Side-chain variation in a helical minibinder against a universal stress protein

The surface covered by the binder lay across a stretch of helices and loops on a universal stress protein from Pseudomonadota, where aromatic and aliphatic side chains were interspersed with lysines and glutamines. The binder was a helical miniprotein of 94 residues. Every structure and outcome described here came from computational prediction, and none was measured.

Target sequence: MYKAILLAVDLAHESSWKKAIPVALKMAMTFGAKLHVVTVVQDIRTAMVAQYFPDDYEEKITRKAAEGLTALVAREMPGVDVTEHVAVGQVYREVVRVAEDNGCDLIVMASHRPELADILIGPNADHVARHTSASVLIVRE

Starting binder sequence: RSLAEDIEIMLEFVDWMQENAHKFSKDAQKKIAKHKKIFEKYLKQARAAKTKKEEQKVLKKFQKASKEFWSILIDEAEPPVYLEAINYYLNALQ

Predicted complex (target, then binder):
Amino acid sequence: MYKAILLAVDLAHESSWKKAIPVALKMAMTFGAKLHVVTVVQDIRTAMVAQYFPDDYEEKITRKAAEGLTALVAREMPGVDVTEHVAVGQVYREVVRVAEDNGCDLIVMASHRPELADILIGPNADHVARHTSASVLIVRE
Amino acid sequence: RSLAEDIEIMLEFVDWMQENAHKFSKDAQKKIAKHKKIFEKYLKQARAAKTKKEEQKVLKKFQKASKEFWSILIDEAEPPVYLEAINYYLNALQ
Repeated sequence: MYKAILLAVDLAHESSWKKAIPVALKMAMTFGAKLHVVTVVQDIRTAMVAQYFPDDYEEKITRKAAEGLTALVAREMPGVDVTEHVAVGQVYREVVRVAEDNGCDLIVMASHRPELADILIGPNADHVARHTSASVLIVRE
Repeated sequence: RSLAEDIEIMLEFVDWMQENAHKFSKDAQKKIAKHKKIFEKYLKQARAAKTKKEEQKVLKKFQKASKEFWSILIDEAEPPVYLEAINYYLNALQ
């Protein structure tokens, strides 16, 4: 059914991956799908704030995010063949782009802990669902 | 957003980092405290500036100190801590 699955994670927040990783693993195993994982780093290159960051900031933050993603995959997905992606930009746009670029027909992401409000689906998950042709599985708490 | 407002947001972020000091080494904690004092000094100077030339001098000092500060943070913090910190800062700017 699914040929390639993209799991989106936020390295800053464990709730974005703690339940979503097992779900993505089970789906990938069940359907024999290729598994991709993406994390998105916010773009600081707006004219208003870039002047306060070192010139090599984007290179360094991207490398740090890649290190963090590799560590997460090794710890939580041992022995699984996973293609890792680091993107810079708006979360939902980059998730949709990475899914499209890699032929992912399913996107898995957390609803991202709505305990402060009765929000069933967080804004990034909502935007992804509205902007992709892929199926979207939103993992709730 | 004015220069004083930019410095105020940086100081709010520094306060957040001090509330989370346990996530940083003792050496990093000392550097954070040092930069807090530098940013407080520049905030006073930015508020007192009466000409564009005076403001521009403070801006250049703040830019240099801010770049040094972010370089320290990215070198010292583990990826989840650093990414949480930058997200906090960027959200405060919005």

In the starting model, the binder's third helix ran past target Tyr52, Phe53 and Pro54 toward Lys60, while its fourth helix covered target Gln42, Val49, Tyr57 and Ile61. Each round applied one or more edits to the template, meaning the best design up to that point, and was judged against it.

1. The edit D6S shortened Asp6 in the binder's first helix, which lay against target Tyr52 and hydrogen-bonded to it. Set against the template, the variant was predicted to be an equivalent binder, and it was not retained. Ser6 kept the hydrogen bond without the packing, suggesting that the packing mattered little.

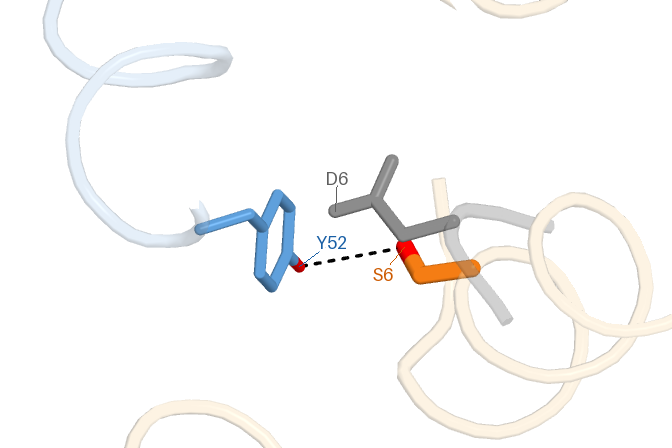
The D6S edit beside target Tyr52, with the old side chain in gray, the new one in orange and target residues in blue. Here and below, any dashes link polar atoms that lie close in one sampled model; only those that persist from model to model count as bonds in the text.

2. D6N replaced the same aspartate, the partner of target Tyr52, with its neutral amide. The edit did not appreciably alter the modelled association, and the template stood. Asn6 preserved both packing and hydrogen bond, so a negative charge appeared unnecessary here.

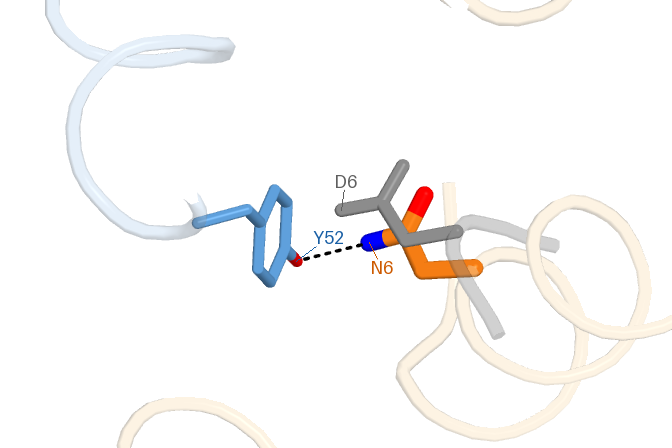
The D6N edit beside target Tyr52.

3. I74L, I86H and L93A were made together. In the third helix, Ile74 had touched target Lys60; in the fourth, Ile86 had touched target Tyr57, and Leu93 target Val49. Predicted affinity increased greatly, and the variant became the template. His86 lay among target Val41, Tyr57 and Ile61, hydrogen-bonding to Tyr57 and the backbone of Gln42. Leu74 additionally reached target Tyr57 and Ile61 and bonded through its backbone to Lys64, while Ala93 still met target Val49. Binder Arg1 gained a hydrogen bond to the backbone of target Ala47, and binder Asp75 lost its salt bridge with target Lys60. Histidine, whose ring can both pack and satisfy polar groups, was a plausible contributor, although the round isolated no single edit.

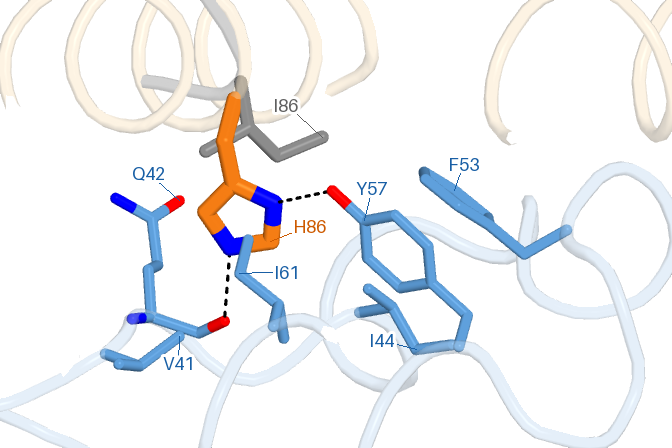
The I86H edit among target Val41, Gln42, Ile44, Phe53, Tyr57 and Ile61.

4. L74I restored isoleucine where the binder's leucine had contacted target Tyr57, Lys60, Ile61 and, through its backbone, Lys64. The variant was predicted to be a stronger binder than the template and replaced it. Ile74 rested against target Lys60, Ile61 and Lys64 and kept the backbone bond, and the backbone of binder Ala77 now also bonded to that last lysine. The β-branched side chain may have seated the end of the helix better. The preceding gain therefore probably arose from I86H, L93A or both.

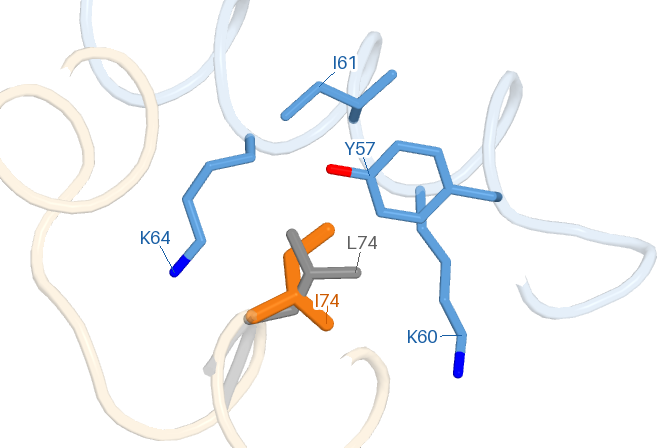
The L74I edit with target Tyr57, Lys60, Ile61 and Lys64.

5. S71N, Y82R and L83Q were combined. Ser71, in the third helix, had only grazed target Pro54 and Lys60. In the fourth, Tyr82 had hydrogen-bonded to target Tyr57 and leaned on it and Ile61, and Leu83 had covered target Leu11, Ile61 and Ala65. The edits weakened the predicted association and were discarded. Asn71 met target Pro54, Gln83 touched only target Ala12, and Arg82 lay against target Ile61 and Lys64, which lost its bonds to the binder's backbone. Repulsion between arginine and lysine and the loss of leucine's nonpolar cover were both likely causes, but they could not be separated.

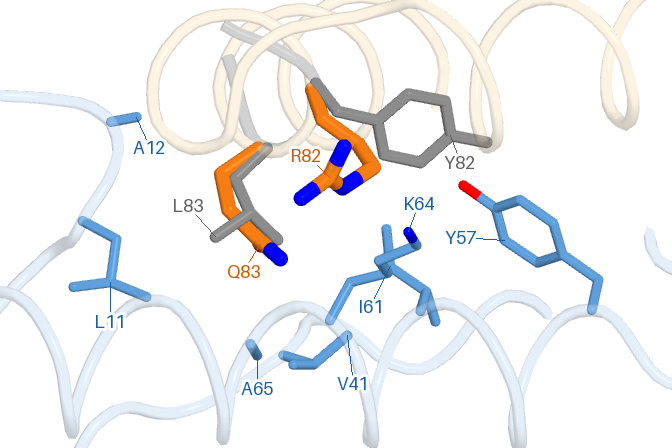
The L83Q and Y82R edits with target residues including Leu11, Ala12, Tyr57, Ile61, Lys64 and Ala65.

6. R1Y changed the binder's N-terminal arginine, which had hydrogen-bonded to the backbone of target Ala47. Computed affinity decreased as a result, and the template was kept. Tyr1 gave up that bond and settled against target Met48. The aromatic ring may have suited this edge of the site poorly, though the contacts alone did not establish the cause.

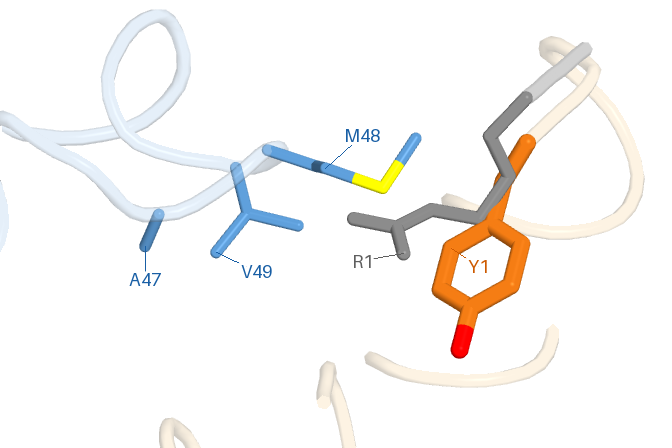
The R1Y edit near target Ala47, Met48 and Val49.

7. A93M enlarged Ala93, which sat at the end of the binder's fourth helix in marginal contact with target Ala47 and Val49. The variant was modelled as about equal to the template and was not carried forward. Met93 reached target Val49 and Tyr52, and binder Gln94 bonded to the backbone of target Asp43 and Arg45, while binder Tyr89 left target Val49. The added contacts apparently brought no net benefit.

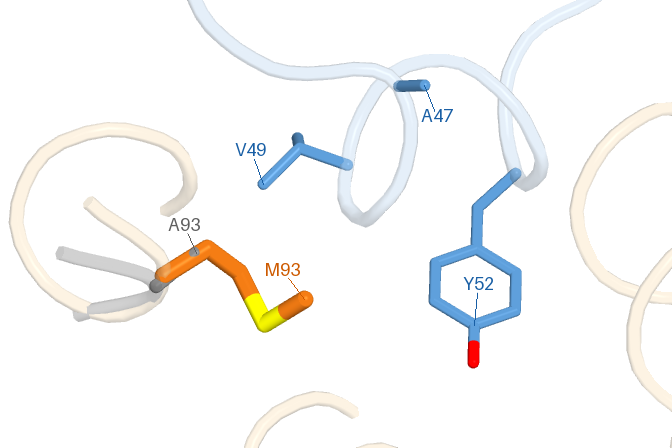
The A93M edit with target Ala47, Val49 and Tyr52.

8. Y82M replaced the fourth-helix tyrosine that lay on target Tyr57 and Ile61 and hydrogen-bonded to the former. The edit strengthened the predicted association and entered the template. Met82 lacked the hydrogen bond but kept both packing partners and added target Lys64, and the salt bridge from binder Asp75 to target Lys60 returned. A flexible, uncharged chain probably fitted this patch better than a rigid ring, and it could lie along the lysine without the repulsion expected of arginine.

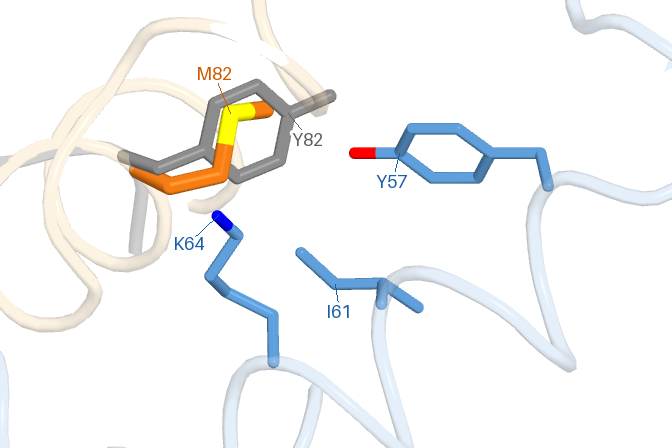
The Y82M edit with target Tyr57, Ile61 and Lys64.

9. P79L altered the proline near the start of the binder's fourth helix, which had rested on target Lys64 and Gly68. Predicted affinity held, and the template was unchanged. Leu79 touched only target Lys64. Binder Pro80 and Leu83 picked up target Ala12, while binder Ala77 lost its backbone bond, among other small shifts that may have offset one another.

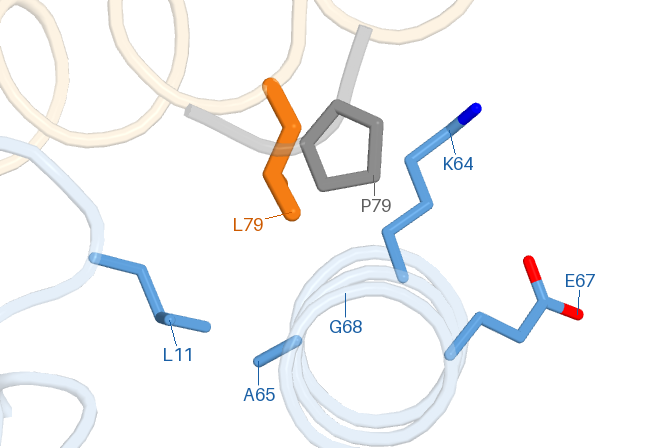
The P79L edit with target Leu11, Lys64, Ala65, Glu67 and Gly68.

10. L59K, F62Y and P79A were introduced together. Leu59 and Phe62 of the third helix had both flanked target Tyr52, and binder Pro79 had met target Lys64 and Gly68. The variant was expected to bind about as well as the template and was set aside. Lys59 hydrogen-bonded to target Gln51 instead, Tyr62 stayed on target Tyr52, and Ala79 retained target Lys64. These positions seemed tolerant, although compensation among the edits remained possible.

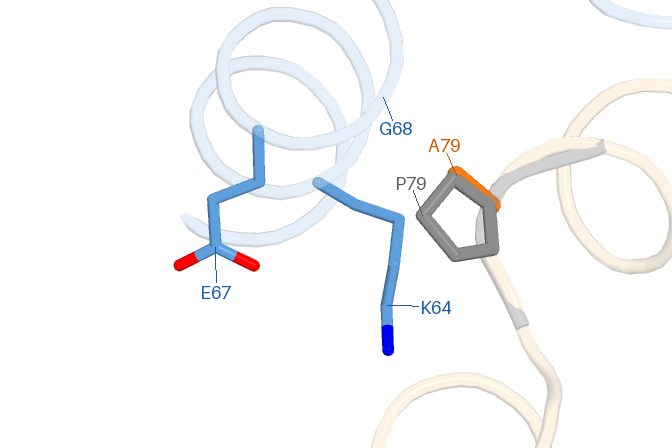
The P79A edit with target Lys64, Glu67 and Gly68.

11. D75Y replaced the third-helix aspartate that formed a salt bridge with target Lys60. The edit left the modelled association essentially unaltered and was not adopted. Tyr75 merely brushed target Lys64. The salt bridge thus appeared to be worth little, as is common when water competes for both charges.

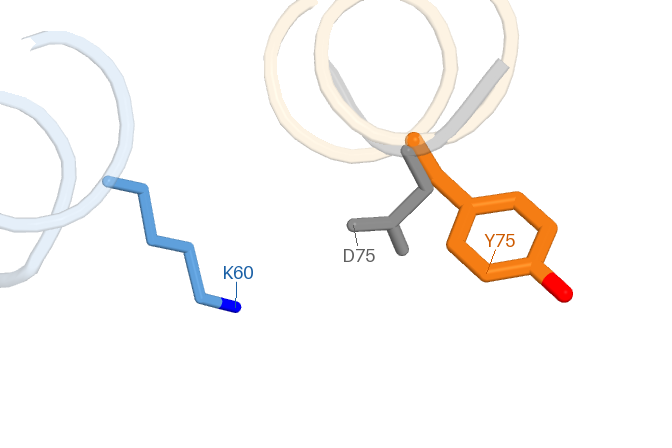
The D75Y edit beside target Lys60.

12. K67M and Q94M accompanied a repeat of D75Y. Lys67 of the third helix had lain across target Phe53 and Pro54, binder Asp75 had paired with target Lys60, and the binder's terminal Gln94 had touched target Ala47. Computed affinity stayed level, so the template remained. Met67 kept the lysine's partners, whereas Tyr75 and Met94 made only glancing contact. Position 67 probably served through the nonpolar length of its side chain more than through charge.

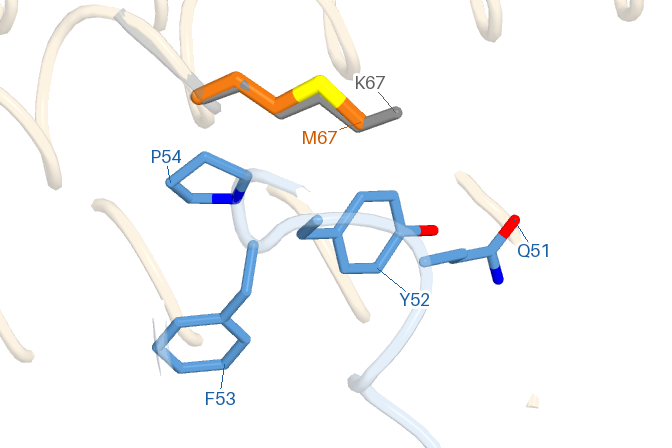
The K67M edit with target Gln51, Tyr52, Phe53 and Pro54.

13. S71V changed a third-helix serine that scarcely reached target Pro54. Set against the template, the variant was an equivalent binder in the prediction and was not kept. Valine made fuller contact with that proline, while binder Asp75 lost its salt bridge. Neither change seemed to carry much weight.

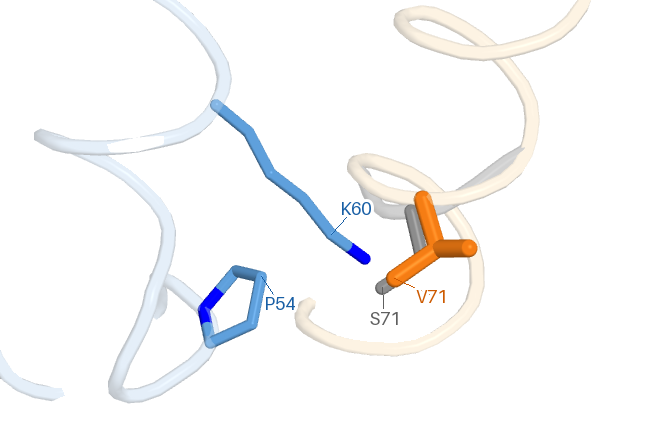
The S71V edit with target Pro54 and Lys60.

14. F62L removed the aromatic ring with which the binder's Phe62 met target Tyr52. The edit made no clear difference to the predicted association, and phenylalanine was retained. Leu62 still touched the tyrosine, although binder Ala93 and Gln94 lost their contacts. An aliphatic side chain appeared sufficient at this position.

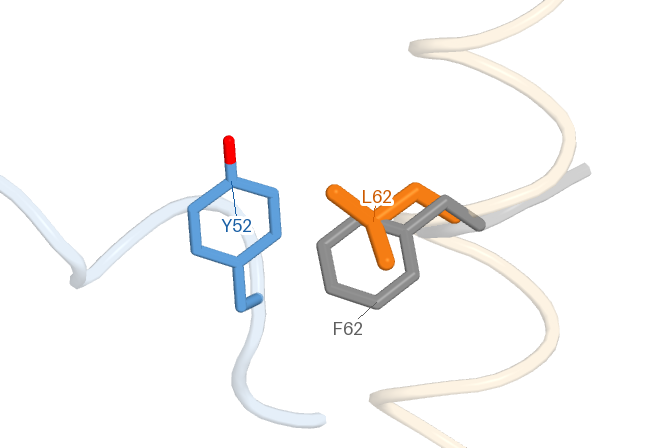
The F62L edit beside target Tyr52.

15. R1P, N87Q and Q94E were made together. Binder Arg1 had bonded to the backbone of target Ala47, the residue that binder Gln94 also touched, and Asn87 of the fourth helix had bonded to target Gln42. Modelled affinity held, and none of the edits was kept. Pro1 lay against target Met48, Gln87 hydrogen-bonded to target Asp10, and Glu94 found no lasting partner. Because the arginine's bond vanished here without net cost, its loss was unlikely to be the whole explanation for round 6.

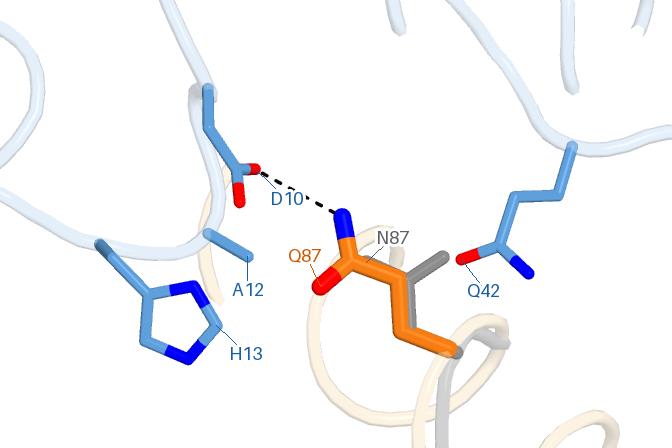
The N87Q edit with target Asp10, Ala12, His13 and Gln42.

16. A93F placed an aromatic ring where the binder's alanine had touched target Val49. The variant was predicted to bind comparably to the template, which stayed in place. Phe93 kept that contact and binder Leu90 gained target Phe53, but binder Tyr89 parted from target Val49, and both ends of the binder left target Ala47. As with methionine, extra bulk seemed only to redistribute contacts.

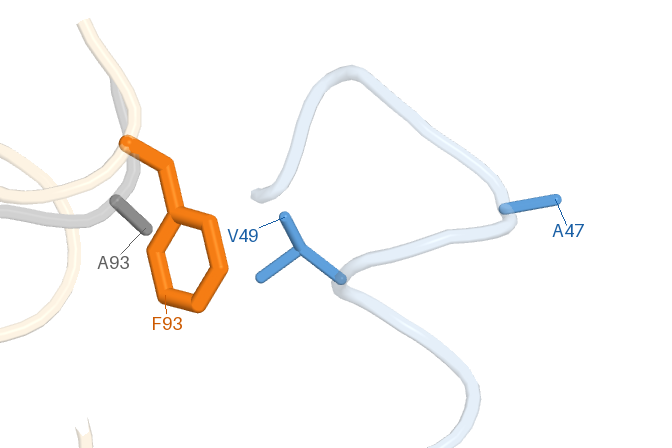
The A93F edit with target Ala47 and Val49.

The best design overall was the template established in round 8. It differed from the start by Y82M, I86H and L93A, was predicted to bind far better, and had a confidently modelled interface.

Final binder sequence: RSLAEDIEIMLEFVDWMQENAHKFSKDAQKKIAKHKKIFEKYLKQARAAKTKKEEQKVLKKFQKASKEFWSILIDEAEPPVMLEAHNYYLNAAQ

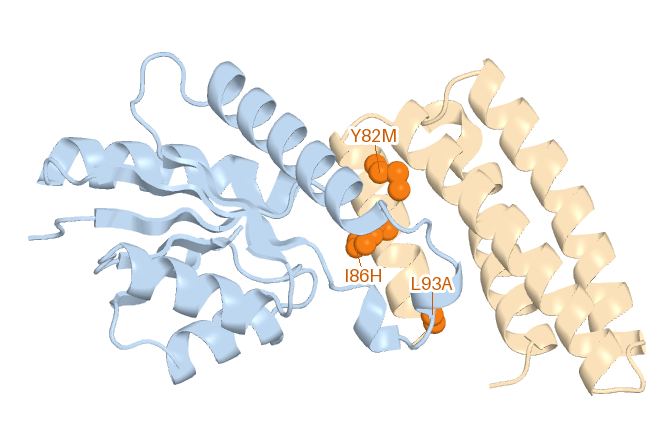
The whole final complex, with the target in pale blue, the binder in pale orange and the side chains that differ from the start as orange spheres.

Taken together, the predictions favored a binder closely fitted to the patch around target Tyr57, Ile61 and Lys64. On the binder, they preferred isoleucine to leucine at position 74 and methionine to tyrosine at 82. The best design also had a nonpolar leucine at 83 and a histidine at 86 that combined packing with hydrogen bonds to target Tyr57 and Gln42, although neither position was varied alone. Binder Trp70, Tyr89 and Leu90, never edited, extended the hydrophobic cover over target Ile44, Val49, Phe53 and Pro54.

The predictions were largely indifferent to the substitutions tried around target Tyr52, to the salt bridge with target Lys60 and to added bulk at binder position 93. They disfavored tyrosine at the binder's N terminus, and also the combination that included a positive charge at 82, beside target Lys64, and a polar residue at 83. At those two positions, the modelled target was best served by uncharged, hydrophobic side chains.